The target is the Cupin 2 conserved barrel domain-containing protein from Eurotiomycetes.

Target sequence: MAETYPIGTRKECERLVRDWGFKHVFTWADGSNAHYPPHSHGGVTTHLIRQGTLTITYPDDNAKLHNGEVKKETFGVGARLDVPAGKLHEVWIGDSGCEYVIGE

Starting minibinder sequence: SLPERIARRGKELLYAISALAEEAEQRAEAEDEEEDQPYYKLGDALQDFMVEYLKEQGAEELLTMFQ

Here is the predicted structure of the unmutated complex.
């Protein structure tokens, strides 16, 4: 199920994420092919993609549900990606970079 | 560790800058040029600093704190 939101200005996107109920919001931008090794956060985090693409995998799911196969999902402009509190995830940034609004 | 503490404080500053940008917009109402607002420029500069700082400290893995 893909959630796609209209992407306007940076301030409109940050406001939208605040309106979703996230107390702490900021915009982050990664360069081409950046890589984030497996990590997690204490609370739910959302990512609203404003530019580029972001690919994510969940190492625990891969081990427990996919017999060790790495399953990846890629999100582009307008997508909302939520990661549950404490859920281990690994991320790759697309060839054109990725800019996203984070809400926590 | 010092790099971890600095990264955590930098993240808190990014939160604050976004909140200040929203407050400033509400006060200025409808005349803003969004890409040129000082608060967004400040946030971008802070991100650049954090990326360079953590790389220089050999602590690039701490960038996961911002993702």
């Amino acid at each position: 199920m893909a959630e796609t939101y209209p992407i306007g200005t940076r301030k409109e996107c940050e406001r939208l994420v605040r309106d979703w109920g996230f107390k702490h919001v900021f915009t982050w931008a990664d360069g081409s092919n950046a890589h984030y090794p497996p990590h997690s956060h204490g609370g739910v985090t959302t990512h609203l993609i404003r530019q580029g693409t972001l690919t994510i995998t969940y190492p625990d799911d891969n081990a427990k549900l996919h017999n060790g196969e790495v399953k990846k999902e890629t999100f582009g402009v307008g997508a909302r990606l939520d990661v549950p509190a404490g859920k281990l995830h690994e991320v790759w940034i697309g060839d054109s970079g990725c800019e996203y609004v984070i809400g926590e | 560790s010092l790099p971890e503490r600095i990264a955590r404080r930098g993240k808190e500053l990014l939160y604050a800058i976004s909140a200040l940008a929203e407050e400033a917009e509400q006060r200025a109402e409808a005349e803003d040029e969004e890409e040129d607002q000082p608060y967004y420029k400040l946030g971008d500069a802070l991100q650049d600093f954090m990326v360079e700082y953590l790389k220089e400290q050999g602590a690039e893995e701490l960038l996961t704190m911002f993702q």

All structures and outcomes below are computed predictions, and none has been confirmed by experiment.

## Variant 1: E25A

The calculation is indifferent to E25A, so the starting design remains the parent sequence, the one on which the next mutation is made. E25, in the binder's first helix, forms a salt bridge with target K11. Alanine still touches that lysine but cannot pair with its charge, and binder F66 also loses contact with target F26. The salt bridge appears dispensable, as charge pairs exposed to water often are.

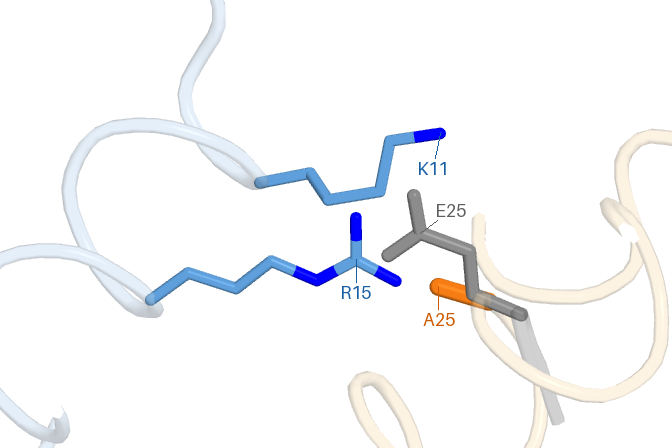
E25A beside target K11 and R15, with the old side chain in gray, the new one in orange and target residues in blue. Only one of the repeated predictions is pictured each time, with dashes for its possible hydrogen bonds; the discussion ignores those that don't recur across predictions.

## Variant 2: E34D

E34D makes no appreciable difference and is set aside. In helix 2, glutamate lies against target T9 and R10 and hydrogen-bonds to the R10 backbone. Aspartate, with the same charge and one methylene less, gives up these contacts and only grazes target K11, which suggests that they contribute little.

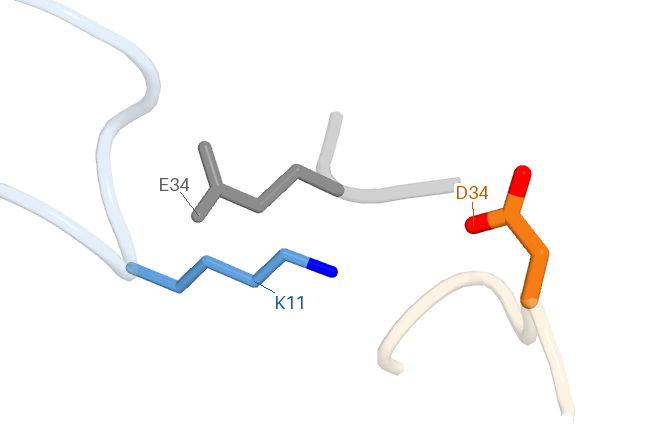
E34D near target K11, with the old binder superimposed on the new pose.

## Variant 3: D32M

D32M is disfavored by the calculation. Neither side chain at this loop position makes a lasting contact with the target. Far along the chain, binder Q67 switches its hydrogen bond from target H39 to Y100, but the contacts offer no clear explanation for the result.

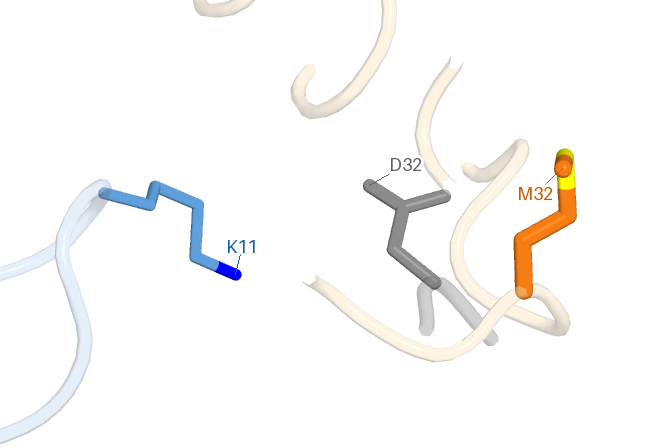
D32M, shown with target K11.

## Variant 4: K11E

The calculation disfavors K11E, a charge reversal in helix 1. The binder's K11 rests against target F26 and forms a salt bridge with target E104. Glutamate loses both interactions and brings a negative charge close to E104.

Its neighbors are affected too: binder L14 loses target W28, while binder Y15 loses its contact with target F26 and its hydrogen bond to E104. Repulsion between the acids probably unsettles this stretch of the interface. The parent sequence keeps its lysine.

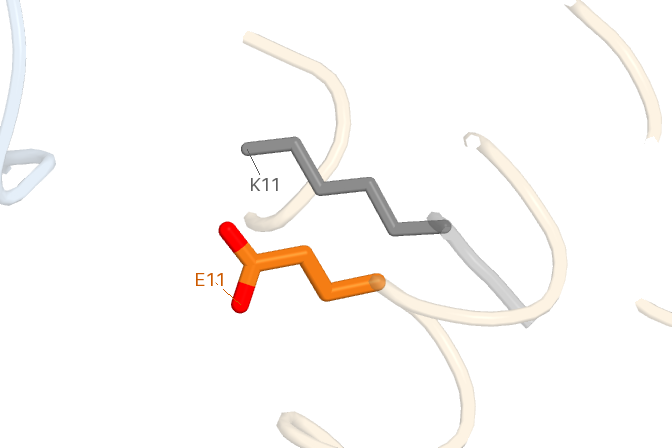
K11E with the old binder superimposed on the new pose and no target residue near enough to be drawn.

## Variant 5: Q47N

Q47N is favored by the calculation and enters the parent sequence. Glutamine at this helix 2 position contacts target W28 and A29 and hydrogen-bonds to the A29 backbone. The shorter asparagine keeps the W28 contact and the hydrogen bond. Binder M50 now also reaches W28, although binder F66 loses target F26.

Making the same hydrogen bond with a shorter side chain may let the helix settle closer, bringing the nonpolar methionine against the tryptophan ring. A mutation's benefit can thus lie in what it allows a neighbor to do.

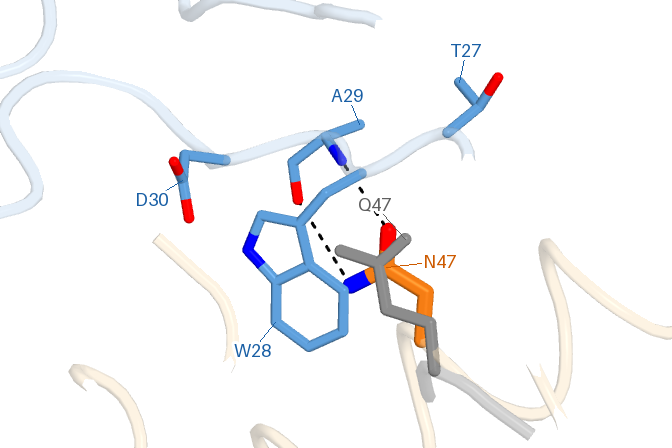
Q47N alongside target T27, W28, A29 and D30.

## Variant 6: Y15H

With Y15H, the result is about level with the parent sequence, which stays as it is. Y15 in helix 1 sits against target H24 and F26 and hydrogen-bonds to target E104. Histidine preserves the ring contacts but not the hydrogen bond, and a salt bridge appears between binder E29 and target R15. Either the lost bond matters little or the new pair offsets it.

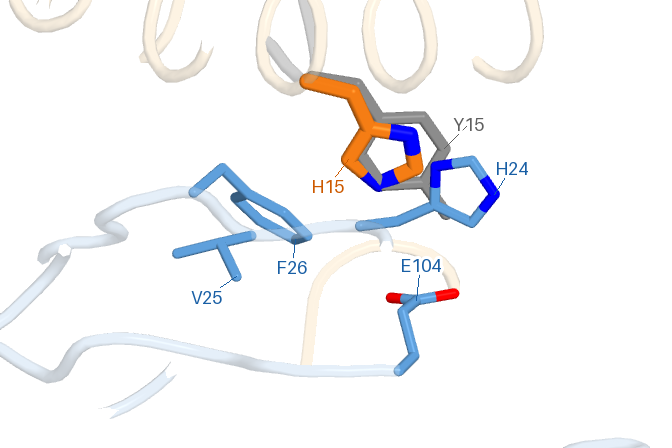
Y15H with target H24, V25, F26 and E104.

## Variant 7: L14Y

L14Y is neither favored nor disfavored, and leucine stays. Both residues reach from helix 1 to target F26 and W28. With the bulkier tyrosine, binder Y15 loses its contact with F26, and binder S18 loses its hydrogen bond to target E14 and its backbone bond to target R18. The aromatic patch seems to accept a larger partner without rewarding it.

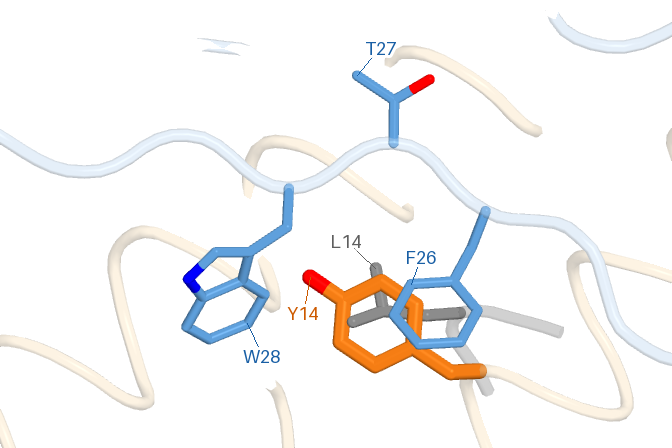
L14Y next to target F26, T27 and W28.

## Variant 8: E25S

The calculation favors E25S, making the parent sequence E25S+Q47N. In the Q47N background, E25 touches target K11 but no longer forms a salt bridge with it, and serine keeps that same contact. The contacts therefore do not explain the gain. Alanine was neutral here, albeit in the starting design, so a small polar side chain may offer something that smallness alone does not.

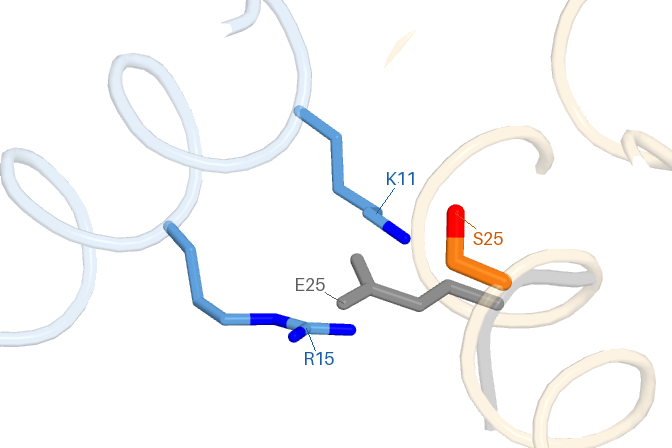
E25S beside target K11 and R15.

## Variant 9: F66W

F66W, in helix 3, is disfavored by the calculation. Phenylalanine contacts target W28, while tryptophan extends to target F26 and I102 as well. Binder S18 gains a contact with F26, but binder K11 loses its own. Next door, binder Q67 trades its side-chain hydrogen bond to target H39 and its backbone bond to H47 for backbone bonds to target H39 and H41.

The larger ring touches more of the target, but apparently at the price of displacing well-placed neighbors. F66 is retained.

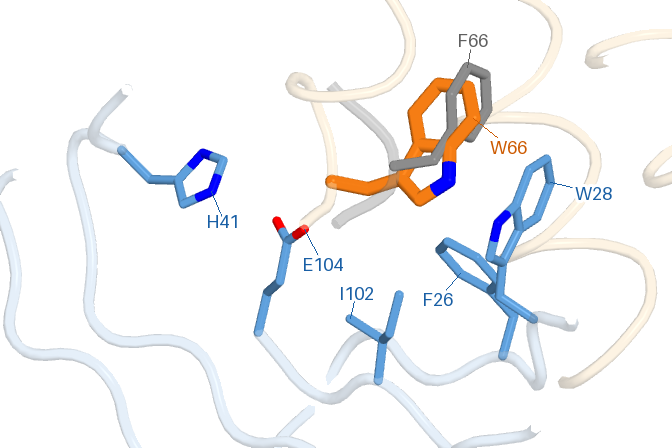
F66W among target F26, W28, H41, I102 and E104.

## Variant 10: Y15F

Y15F leaves the prediction essentially unchanged and is not carried forward. Removing the hydroxyl removes the hydrogen bond to target E104, yet the ring keeps target H24 and F26 and also lies against V25 and E104. Binder F66 regains target F26. Together with Y15H, this suggests that a ring at position 15 serves well enough without the hydrogen bond.

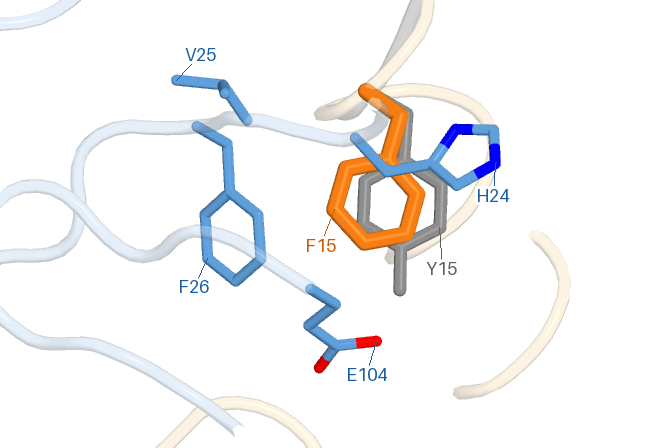
Y15F with target H24, V25, F26 and E104.

## Variant 11: Y40S

The outcome for Y40S is neutral, so tyrosine remains. Its ring in helix 2 lies along target R10 and K11, whereas serine makes only a backbone hydrogen bond to R10. Elsewhere, binder S25 gains a hydrogen bond to target R15 and binder T64 loses target P37. The new polar contacts may compensate for the missing ring.

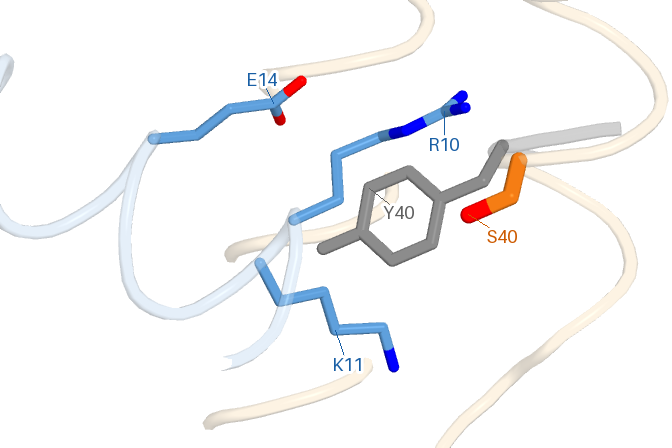
Y40S near target R10, K11 and E14.

## Variant 12: E22F

E22F is strongly disfavored by the calculation. E22 in helix 1 lies against target R15 and forms a salt bridge with it. Phenylalanine contacts target H24 instead, and the binder's pose shifts. Binder K11 and L14 both lose target F26, and the salt bridge from binder K11 to target E104 breaks.

Helix 3 picks up contacts, with binder L63, T64 and F66 reaching target Y36, H39 and F26 respectively, but these do not rescue the variant. E22 probably helps hold helix 1 in register, although this mutation cannot separate the loss of charge from the added bulk.

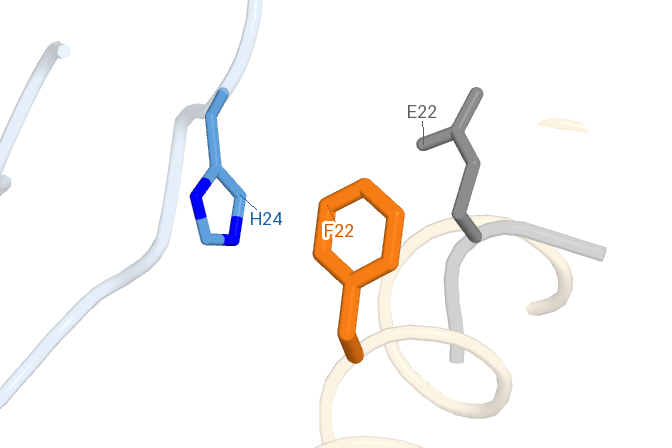
E22F and target H24, with the old binder superimposed on the new pose.

## Variant 13: D36L

D36L is favored by the calculation, and the parent sequence becomes E25S+D36L+Q47N. Aspartate in helix 2 only brushes target K11, while leucine settles against it. Around this site, the backbone of binder A30 gains a hydrogen bond to the same lysine, binder S25 hydrogen-bonds to target R15, and binder E22 contacts target R18.

Replacing an acid near a lysine may look costly, but lysine carries its charge at the end of a long hydrocarbon chain. Leucine plausibly covers that chain and helps seat the surrounding polar groups.

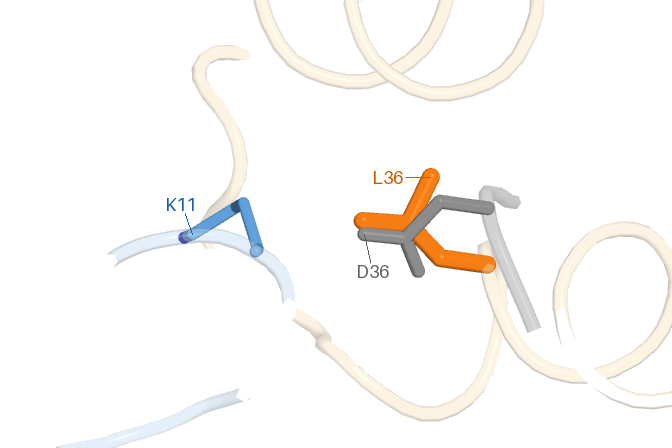
D36L beside target K11.

## Variant 14: A19D

The calculation shows no preference between A19D and the parent sequence, which keeps alanine. A19 in helix 1 makes only a glancing contact with target R18, and aspartate turns this into a salt bridge. The attraction may be cancelled by the cost of stripping water from the charged groups.

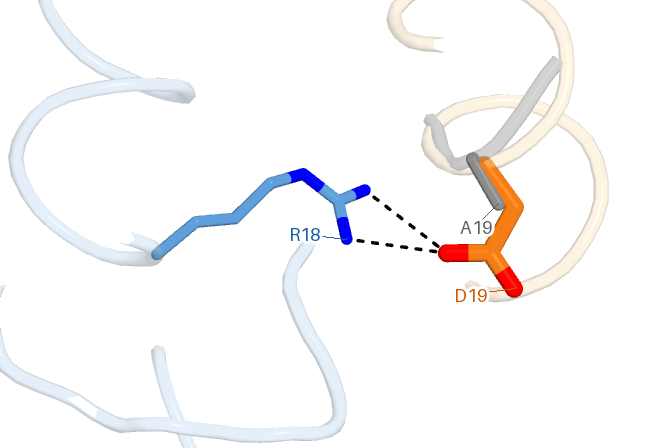
A19D beside target R18.

## Variant 15: N47Q

N47Q, a return to the starting residue, is disfavored by the calculation. Glutamine still touches target W28 and hydrogen-bonds to the backbone of target A29, but binder M50 loses its contact with W28. This mirrors Q47N and supports the inference that the shorter amide lets methionine reach the tryptophan. N47 stays.

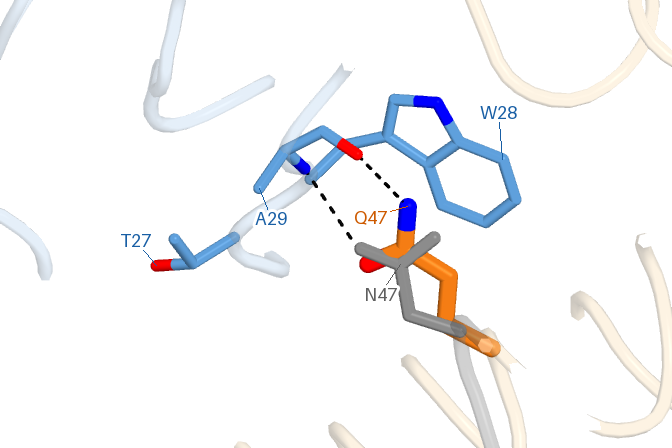
N47Q alongside target T27, W28 and A29.

## Variant 16: Y15F

Made on the parent sequence that now includes D36L, Y15F again has no clear effect and is left out. As before, the ring contacts target H24, V25, F26 and E104 without the hydrogen bond, and binder F66 regains F26. Binder E33 also comes against target K11. The hydroxyl appears optional in both backgrounds.

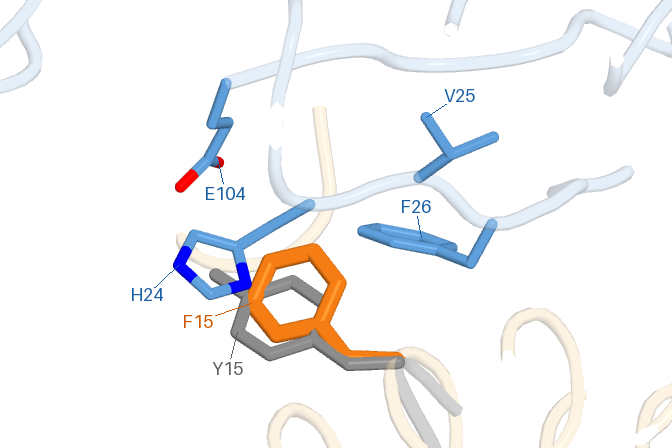
Y15F surrounded by target H24, V25, F26 and E104.

## Variant 17: T64V

T64V comes out about even and is not adopted. Threonine in helix 3 touches target Y36, P37 and H39. Valine, similar in shape but with a methyl in place of the hydroxyl, keeps Y36 and H39 and loses P37. A compact, branched shape seems sufficient here, with or without a polar group.

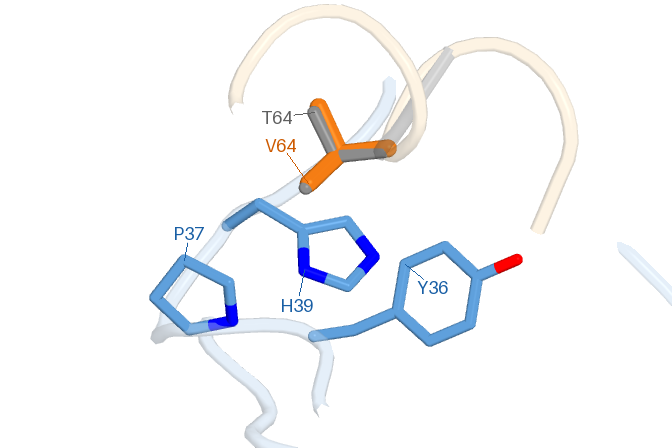
T64V near target Y36, P37 and H39.

## Variant 18: Q67M

Q67M is neutral in the calculation, so the binder still ends in glutamine. Q67 fits against target Y36, V91 and Y100, hydrogen-bonding to target H39 through its side chain and to H47 through its backbone. Methionine preserves this arrangement except that it simply touches H39. Nonpolar contact from a side chain of similar length can apparently stand in for that hydrogen bond.

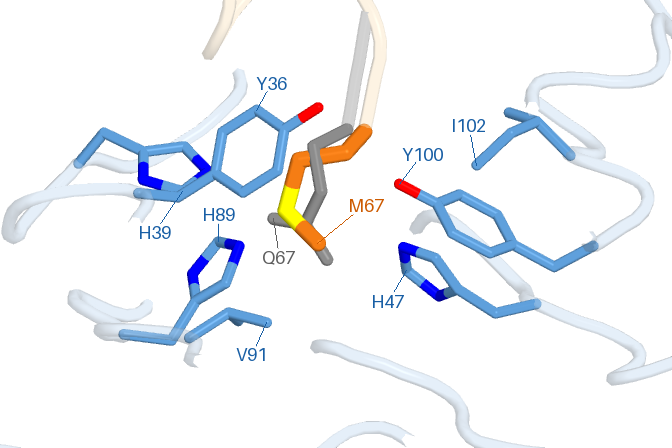
Q67M among target Y36, H39, H47, H89, V91, Y100 and I102.

## Variant 19: Q26S

Q26S brings no real change, and the parent sequence is kept. Glutamine in helix 1 scarcely reaches target R15, whereas serine hydrogen-bonds to it. That arginine already engages binder E22 and S25, so a further partner may have little to add.

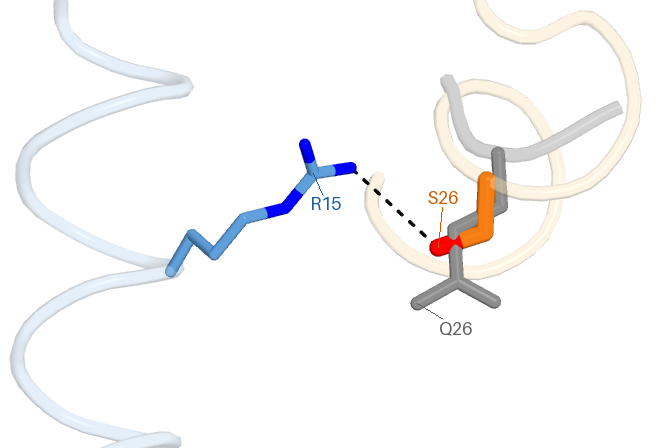
Q26S beside target R15.

## The final design

The best design overall is E25S+D36L+Q47N. The calculation strongly favors it over the starting sequence, and its interface is predicted with confidence.

Final sequence: SLPERIARRGKELLYAISALAEEASQRAEAEDEEELQPYYKLGDALNDFMVEYLKEQGAEELLTMFQ

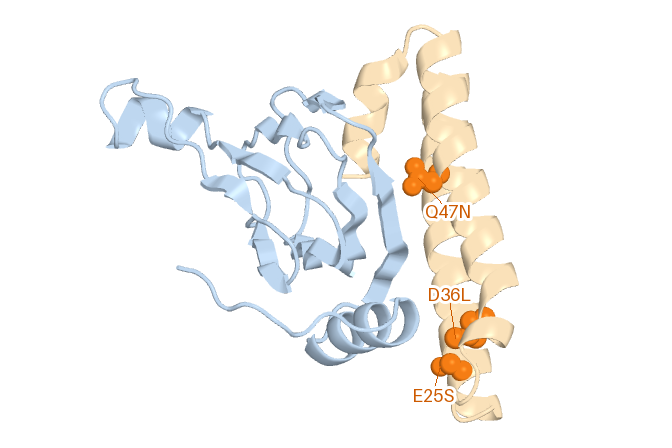
The final complex, with the target in pale blue, the binder in pale orange and side chains that differ from the start as orange spheres.

## What the predictions favor against this target

The predictions favor a binder that covers target F26 and W28 with well-fitted, mostly nonpolar side chains. Binder L14 spans both rings, K11 and Y15 lie against F26, and M50, V51, L63 and F66 gather around W28. Position 47 prefers asparagine to glutamine, probably because it bonds to the target A29 backbone while letting M50 reach W28. Position 15 accepts tyrosine, phenylalanine or histidine. Near target Y36 and H39, shape seems to count more than polarity, with threonine or valine serving at binder position 64 and glutamine or methionine at 67.

Charge matters at particular sites. The predictions favor lysine at binder position 11, facing target E104, and glutamate at 22, facing target R15. Around target K11, they favor leucine at binder position 36 and serine at 25 over the original acids.

The changes to avoid are an acid facing target E104, phenylalanine in place of binder E22, tryptophan at binder position 66 and, for reasons the contacts leave unclear, methionine at 32. An extra salt bridge or hydrogen bond, as at binder positions 19 and 26, does not by itself improve predicted binding.